# Changing a minibinder against a bacterial alpha/beta fold hydrolase

The target is a bacterial alpha/beta fold hydrolase, possibly a single domain of it.

Target sequence: EKMVKINDVEICTECFGNPDHPALLLIMGANASMIWWDDEFCEKLAAKGRYVIRYDNRDVGRSTFYEPGKIGYTIVDMVDDAAGILDAYNIPKAHVVGMSLGGMLAQILSLKYPNRVLTATMIA

Starting binder: MKVETIKVEEDEPVDESSLSNGDIFKRKGDELIITYKLKSGKIKTITISGKLPEIRSDKLFEAVFKPIEKLGQ

Predicted complex (target, then binder):
């Protein structure tokens, strides 16, 4: 596990595989931890030559959380978090794969940061 | 389960101010909906299911890896 300081939050991340391989960023849906992308799945992608990164979105798991009724962030803030993770890992471009809400985040990331995204995959 | 993989193209830039409006994102039942504007002025709406699909790990791997591989990536 690796804690990354991004903007105004701390994000818990985890990586699999060789950092010299093409990067693949996994974005989970609302209220689900990064471990939904289980270890076997991440390891299989890594074995196929991907540098796999999963993370807890803000307000989830071991990342910065907010008290109910005091949520001060937007969907675009979560997209900016994803870009910040790429910066923290020194990754100029990545494949981005998102589940449900994470698919929405992947789509917006490709629109706002097209120079950081090789492909965008939405799973729902 | 529905899977869509696209290669990112940089020739239709988004109007980033449209991403900051309070109405960009809506949840409507099980649907997640975003509306944004391109710099050309064109308005786009994207709808996706907010429900987590039931999927086996081996099927999820194929759904993620094979489309990227088909794009030569």
């Amino acid at each position: 596990e690796k804690m990354v300081k991004i903007n105004d939050v701390e994000i818990c991340t985890e990586c699999f595989g060789n950092p010299d391989h093409p990067a693949l960023l996994l974005i989970m849906g609302a209220n689900a931890s990064m471990i939904w992308w289980d270890d076997e799945f991440c390891e299989k992608l890594a074995a196929k030559g991907r540098y796999v990164i999963r993370y807890d979105n803000r307000d989830v798991g071991r990342s910065t959380f907010y008290e109910p009724g005091k949520i001060g962030y937007t969907i675009v803030d979560m997209v900016d978090d994803a870009a910040g993770i790429l910066d923290a890992y020194n990754i100029p471009k990545a494949h981005v794969v998102g589940m449900s809400l994470g698919g929405m985040l992947a789509q917006i990331l490709s629109l706002k940061y097209p120079n950081r995204v090789l492909t965008a995959t939405m799973i729902a | 389960m529905k899977v869509e993989t696209i290669k990112v193209e940089e020739d239709e830039p988004v109007d980033e101010s449209s991403l900051s409006n309070g109405d960009i994102f809506k949840r409507k039942g099980d649907e997640l909906i975003i509306t944004y504007k391109l710099k050309s002025g064109k308005i786009k709406t994207i709808t996706i299911s907010g429900k987590l699909p039931e999927i086996r790990s081996d099927k999820l791997f194929e759904a993620v890896f094979k489309p990227i591989e088909k794009l030569g990536q």

Every structure and effect on binding here is computed by a structure prediction model, so each is presumably a fair guess, but none is a measurement.

## Ile24 to Leu and Ile68 to Leu

The binder's loop residue Ile24 grazes the target's Val76, while Ile68, in its second helix, rests on the target's His95. What happens when both become leucine?

The variant is a better predicted binder and becomes the parent, the design on which further changes are made. Leu68 meets the target's Thr119, and binder Ser57 gains a hydrogen bond to the target's Asp38. Leucine's preference for helices may help, though either change could be responsible.

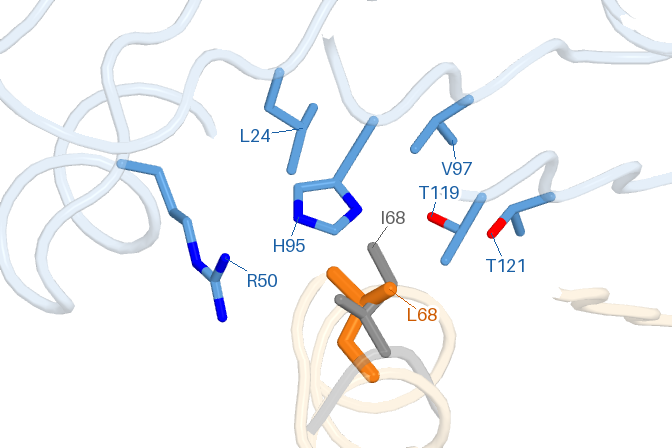
Ile68 to Leu, with the old side chain gray, the new one orange, and target residues including His95 and Thr119 blue. Each close-up shows one of several predicted models, with close polar atoms joined by dashes; the text follows the consensus of the predictions, so the two can differ.

## Pro13 to Glu and Leu52 to Ile

In the binder's loops, Pro13 has no lasting contact and Leu52 lies against the target's Met28. How do glutamate and isoleucine fare?

They outperform the parent in silico and are carried forward. Ile52 touches the target's Met28, Trp36 and Met99, so its shape may suit this hydrophobic patch. Glu13 finds no steady partner, but its contribution cannot be separated.

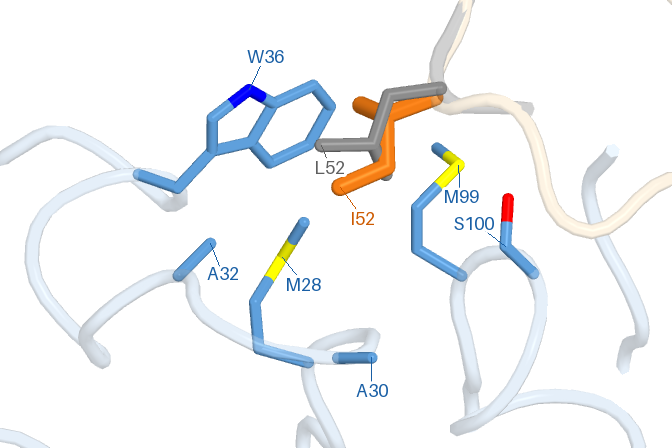
Leu52 to Ile, with the target's Met28, Trp36 and Met99.

## Leu32 to Ala and Ile48 to Met

On the binder's third and fourth strands, Leu32 touches the target's Leu101 and Met104, and Ile48 its Ser100, Met104 and Ala124. What comes of shortening one and lengthening the other?

The result is a poorer predicted binder, so the parent stays. Met48 reaches the target's Gly103 and Met122, but Ala32 loses the target's Leu101. Alanine may be too small to cover that hydrophobic surface.

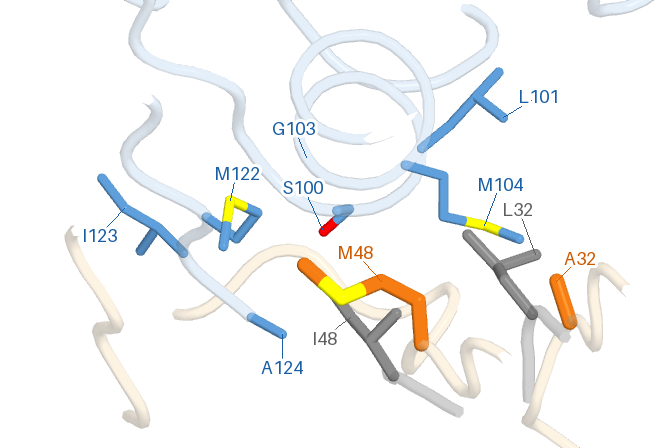
Ile48 to Met and Leu32 to Ala, with the target's Leu101, Met104 and Met122.

## Arg27 to Trp and Gln73 to Thr

Binder Arg27, on the second strand, brushes the target's Ala30. The terminal Gln73 rests on the target's His95 and Thr119 and makes a backbone hydrogen bond to its Arg50. Do tryptophan and threonine suit these sites?

The pair is predicted to destabilize the complex and is dropped. Trp27 finds no stable contact. Thr73 adds a hydrogen bond to the target's His95 but leaves its Thr119, perhaps for lack of reach.

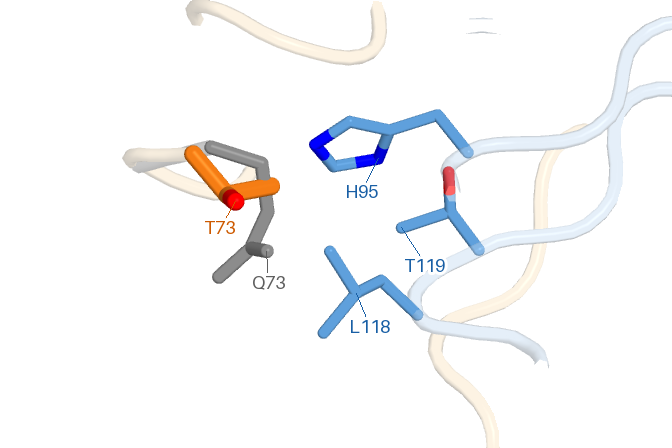
Gln73 to Thr, with the target's His95 and Thr119.

## Gly50 to Ile and Leu60 to Ile

The binder's loop residue Gly50 skims the target's Ser100, and Leu60, in the second helix, nestles against the target's Trp36, Trp37 and Phe41. What does isoleucine do at both positions?

This variant underperforms badly in silico and is set aside. Ile60 trades the target's Trp37 for its Met99, while Ile50 gains nothing. Branching close to the backbone may fit the aromatic patch poorly, and the loop may need glycine's flexibility.

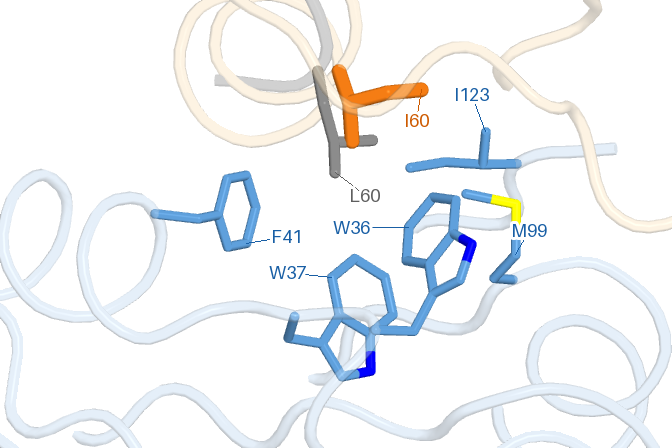
Leu60 to Ile, with the target's Trp36, Trp37 and Phe41.

## Tyr36 to Asn and Leu68 to Arg

Binder Tyr36, on the third strand, covers the target's Leu111, and Leu68 contacts the target's His95 and Thr119. How does a more polar pair compare?

It makes a far poorer predicted binder and is discarded. The binder cannot be placed reliably, so its contacts are unknown. Losing nonpolar packing at separate sites is a plausible cause.

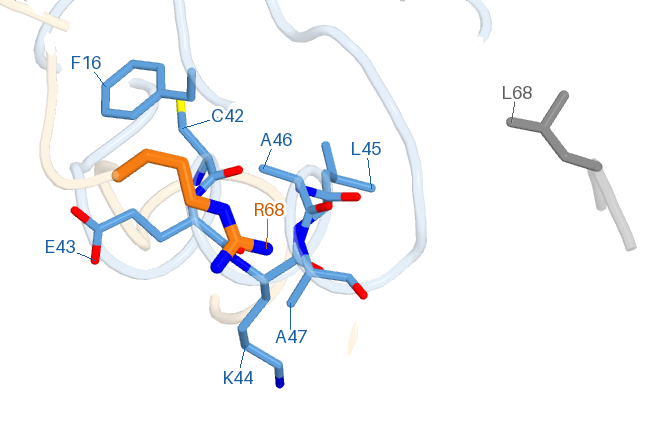
Leu68 to Arg, overlaid on the parent's pose, with the target's Lys44, Leu45 and Ala46.

## Leu19 to Val and Val64 to Leu

In the binder's first helix, Leu19 touches the target's Leu111 and Lys112. In its second, Val64 sits among the target's Phe41, Leu45 and Val97. What if the two swap side chains?

The swap is predicted to destabilize the complex greatly, and the parent stands. No trustworthy arrangement emerges. Leucine might crowd the site at 64, or valine might weaken the first helix.

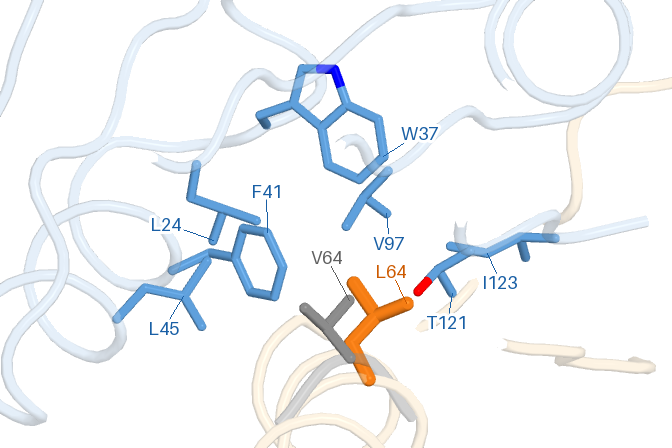
Val64 to Leu, with the target's Phe41, Leu45 and Val97.

## Thr5 to Ser and Ile34 to Val

Thr5, on the binder's first strand, hydrogen-bonds to the target's Thr121. Ile34, on the third, touches the target's Met104, Gln107 and Ile108. Does trimming a methyl group from each matter?

The trimmed variant is a much poorer predicted binder and is not kept. Its placement is too uncertain to read contacts from, though serine's weaker preference for strands could play a part.

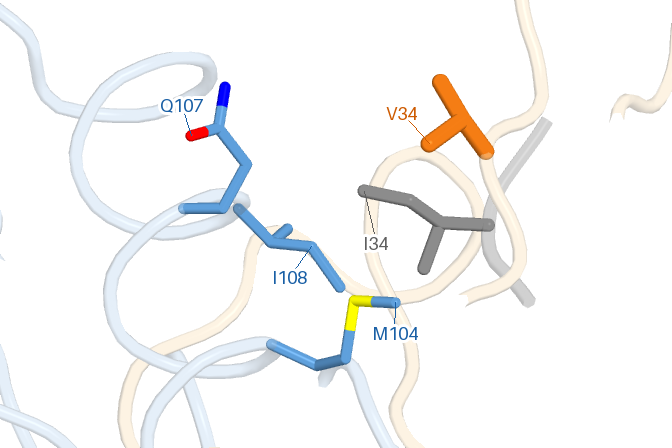
Ile34 to Val, overlaid on the parent's pose, with the target's Met104, Gln107 and Ile108.

## Thr5 to Ser and Val64 to Glu

Binder Thr5 bonds to the target's Thr121, and Val64 faces the target's Phe41, Leu45 and Val97. How does serine at 5 fare alongside glutamate at 64?

The combination severely underperforms in silico and is dropped, again without a dependable pose. Burying a charge among hydrophobic residues is probably costly, but serine is shared with the previous variant and may also contribute.

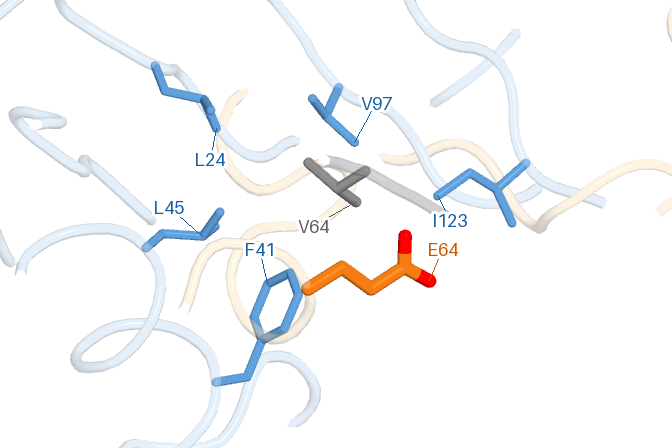
Val64 to Glu, overlaid on the parent's pose, with the target's Phe41, Leu45 and Val97.

## Met1 to Ile and Gly50 to Thr

The binder's Met1 lies on the target's Ile123, while Gly50 just reaches the target's Ser100. What do branched side chains bring?

They give a poorer predicted binder, leaving the parent in place. Ile1 only grazes the target's Ile123 and Ala124, and Thr50 adds no contact. Looser packing at the terminus or a stiffer loop could explain it.

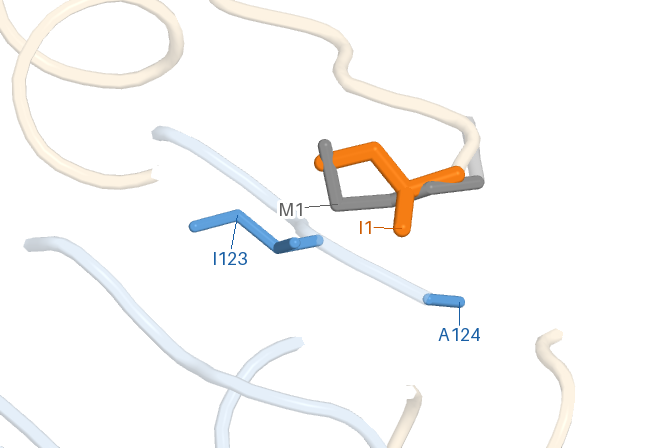
Met1 to Ile, with the target's Ile123 and Ala124.

## Phe61 to Met and Phe65 to Trp

In the binder's second helix, both phenylalanines touch the target's Leu45 and Lys48, and Phe61 also meets its Phe41 and Lys44. How do other large side chains compare?

Predicted binding is about the same, and the parent is retained. Met61 keeps the same partners, while Trp65 exchanges the target's Leu45 for its Arg50. This surface seems to accept more than one bulky, nonpolar shape.

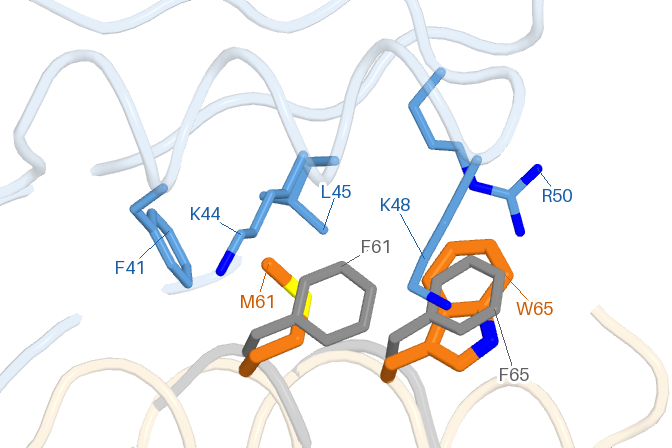
Phe61 to Met and Phe65 to Trp, with the target's Phe41, Leu45, Lys48 and Arg50.

## Ile6 to Trp and Pro53 to Asn

Binder Ile6, on the first strand, meets the target's Ala120 through both packing and a backbone hydrogen bond. The loop residue Pro53 touches the target's Met99. What follows from replacing them?

The changes are predicted to destabilize the complex strongly and are abandoned. Trp6 keeps its contacts and adds the target's Gln107 and Met122. Asn53 leaves Met99 to bond with the backbone of the target's Ala124, and binder Lys51 loses its bond to the target's Ser100. A disturbed loop may outweigh the added packing.

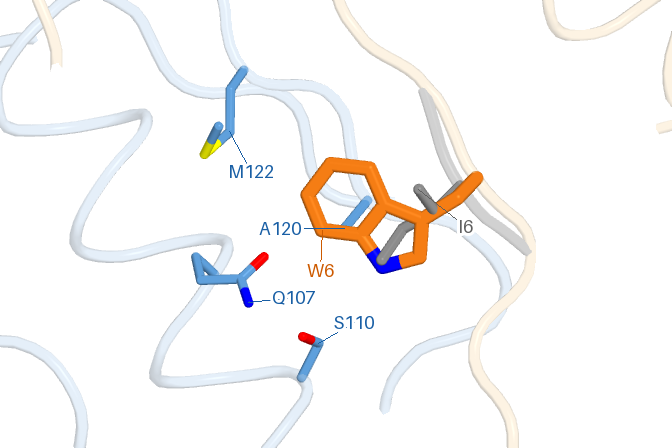
Ile6 to Trp, with the target's Gln107, Ala120 and Met122.

## Lys7 to Tyr and Leu24 to Glu

Binder Lys7, on the first strand, lightly touches the target's Leu118 and Thr119, as Leu24 does the target's Val76 and Ile108. What do an aromatic ring and an acid do here?

A far poorer predicted binder results, and the parent stays. Tyr7 settles on the target's Thr119, but Glu24 has no steady contact, and binder Leu19 shifts from the target's Lys112 to its Val76. A charge at 24 may be unwelcome beside that hydrophobic surface.

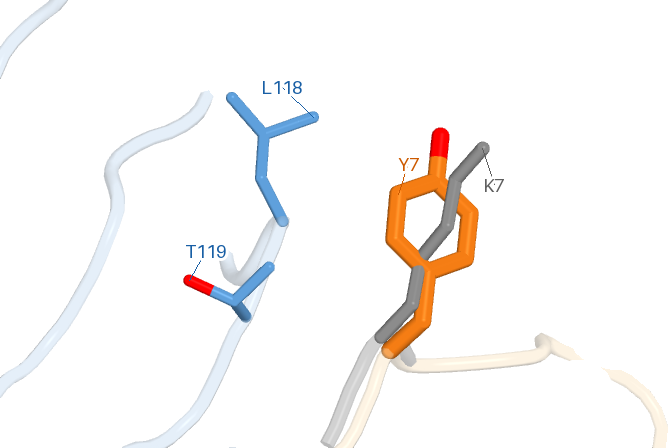
Lys7 to Tyr, with the target's Leu118 and Thr119.

## Lys2 to Ser and Thr5 to Val

Along the binder's first strand, Lys2 pairs backbone to backbone with the target's Ala124, and Thr5 bonds to the target's Thr121. How do serine and valine perform?

They underperform by a wide margin in silico and are dropped. Ser2 preserves the backbone pairing, while Val5 touches Thr121 without a hydrogen bond. The missing hydroxyl may matter, although the Ser5 variants suggest that a hydroxyl alone may not suffice.

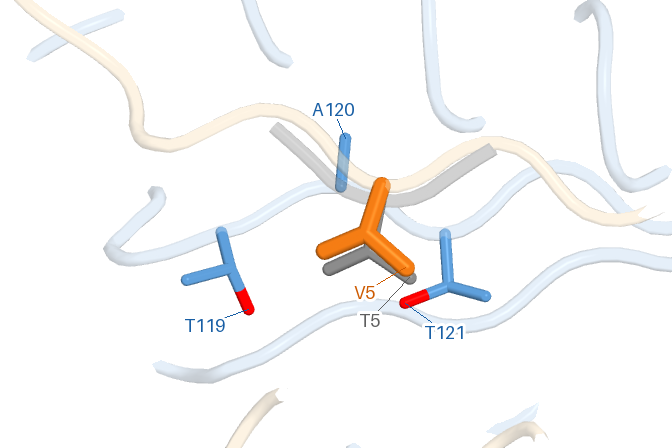
Thr5 to Val, with the target's Thr119, Ala120 and Thr121.

## Leu60 to Ile and Phe61 to Asn

Binder Leu60 contacts the target's Trp36, Trp37 and Phe41, and Phe61 spans the target's Phe41, Lys44, Leu45 and Lys48. What happens when these helix neighbors change together?

The variant is a much poorer predicted binder and is set aside. Ile60 again misses the target's Trp37, and Asn61 retains only its Phe41. Unlike methionine, the small, polar asparagine appears unable to cover this surface.

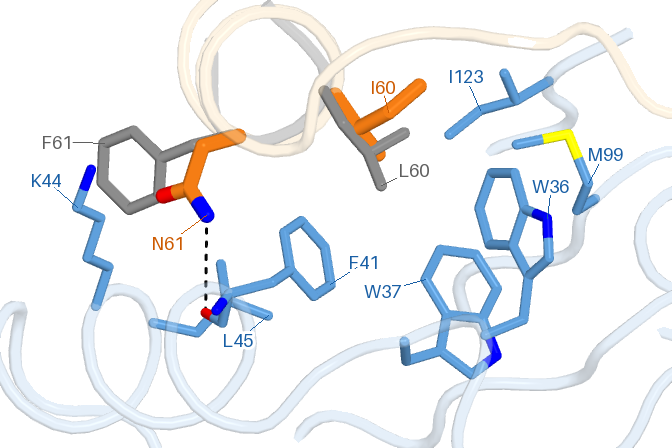
Leu60 to Ile and Phe61 to Asn, with the target's Trp37, Phe41 and Leu45.

## Ile34 to Val and Leu60 to Val

Binder Ile34 lies along the target's Met104, Gln107 and Ile108, and Leu60 against the target's Trp36, Trp37 and Phe41. How does valine serve at both?

It underperforms in silico, so the parent remains. Val34 loses the target's Gln107, and Val60, like isoleucine, misses its Trp37, which may call for leucine's shape. The milder setback hints that Ser5 contributes to the large one seen earlier with Val34.

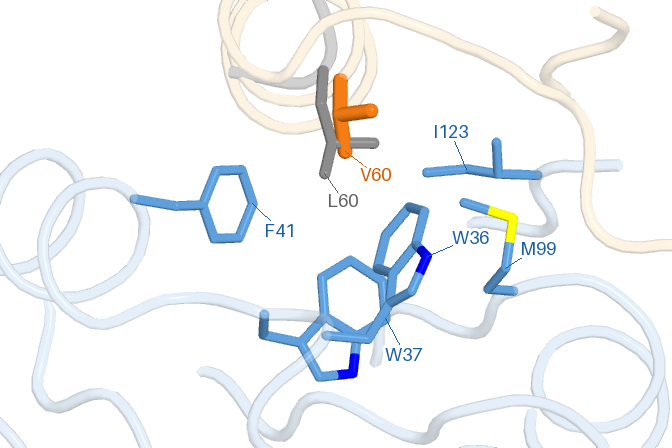
Leu60 to Val, with the target's Trp36, Trp37 and Phe41.

## Glu4 to Leu and Leu24 to Met

Binder Glu4, on the first strand, lies against the target's Met122 and pairs with its backbone. Leu24 brushes the target's Val76 and Ile108. What do leucine and methionine offer?

They are predicted to destabilize the complex substantially and are not kept. Both retain the old partners, with only small shifts elsewhere, so the contacts do not explain the result.

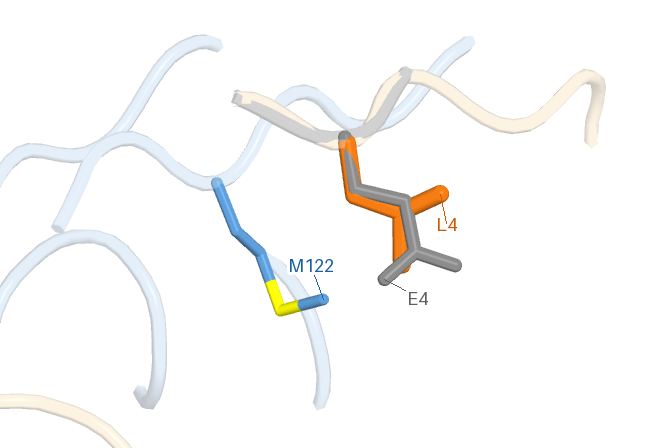
Glu4 to Leu, with the target's Met122.

## Lys7 to Pro and Gly22 to Ala

Binder Lys7 skims the target's Leu118 and Thr119, and the loop residue Gly22 has no regular partner. What does restricting the backbone at both positions do?

The variant roughly matches the parent in silico and does not replace it. Pro7 makes the same light contacts and Ala22 makes no steady ones, suggesting that neither original residue is essential.

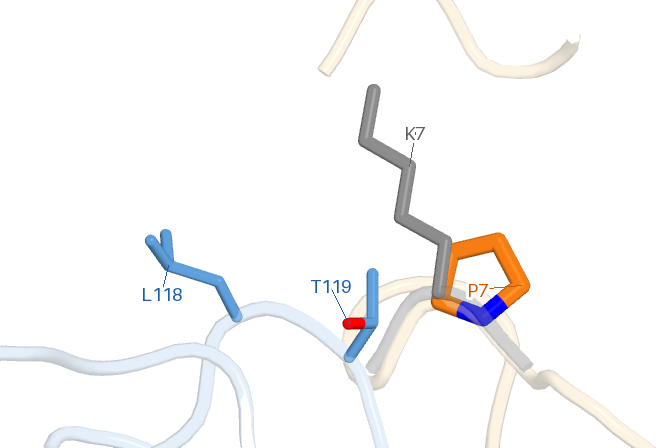
Lys7 to Pro, with the target's Leu118 and Thr119.

## Ser20 to Lys and Tyr36 to Phe

Ser20, in the binder's first helix, has no lasting contact, while Tyr36 rests on the target's Leu111. What comes of adding a charge at 20 and removing the hydroxyl at 36?

The changes are predicted to stabilize the complex and are carried forward. Phe36 stays on Leu111, and Lys20 has no steady partner. Binder Val14 gains a backbone hydrogen bond with the target's Leu111 and touches its Lys112, while Glu13 meets the target's Pro114. Removing the hydroxyl may let this loop settle closer, though neither change is tested alone.

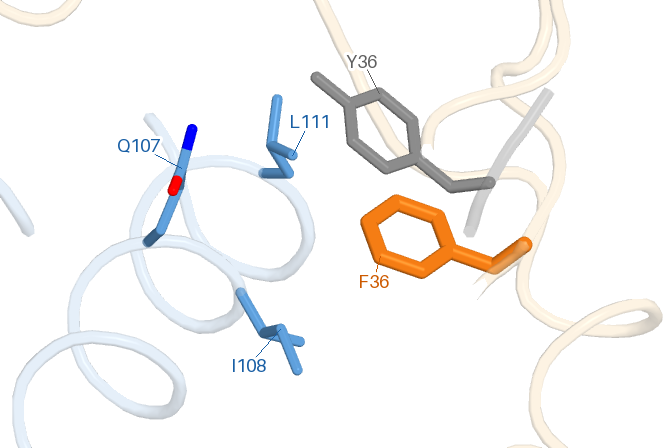
Tyr36 to Phe, with the target's Gln107, Ile108 and Leu111.

## What this target wants from a binder

This last variant is the best overall and a far better predicted binder than the start. It carries Pro13 to Glu, Ser20 to Lys, Ile24 to Leu, Tyr36 to Phe, Leu52 to Ile and Ile68 to Leu.

Final binder: MKVETIKVEEDEEVDESSLKNGDLFKRKGDELIITFKLKSGKIKTITISGKIPEIRSDKLFEAVFKPLEKLGQ

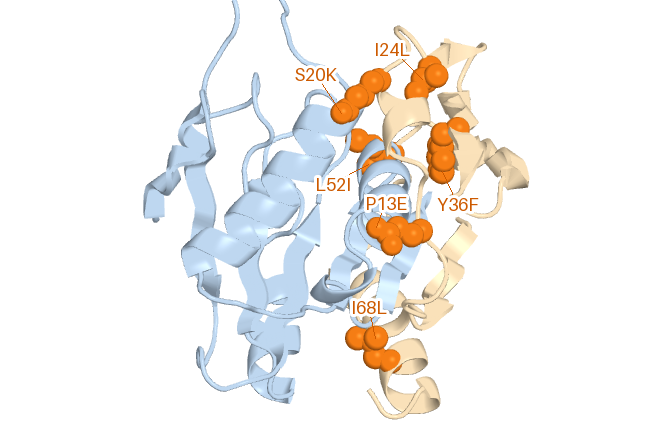
The whole final complex, with the target pale blue, the binder pale orange and the changed side chains as orange spheres.

The predictions favor a first strand whose backbone, at binder positions 2, 4 and 6 and the adjoining Val8, pairs along the target from Ala124 to Leu118. Threonine is preferred at 5, probably because it combines a hydroxyl with a branched shape that suits strands.

They also favor closely fitted hydrophobic side chains. In the binder's second helix, that means leucine at 60 for the target's Trp36, Trp37 and Phe41, compact valine at 64, large nonpolar residues at 61 and 65, and leucine at 68. Binder Ile52 covers the target's Met28 and Met99, while Leu32, Ile34, Phe36 and Ile48 line the target's helix from Leu101 to Leu111.

Because the changes come in pairs, warnings about single positions are inferences. Still, the predictions argue against isoleucine or valine at binder positions 60, branched replacements for Gly50, a larger or charged residue at 64, and polar side chains where the binder covers hydrophobic surface.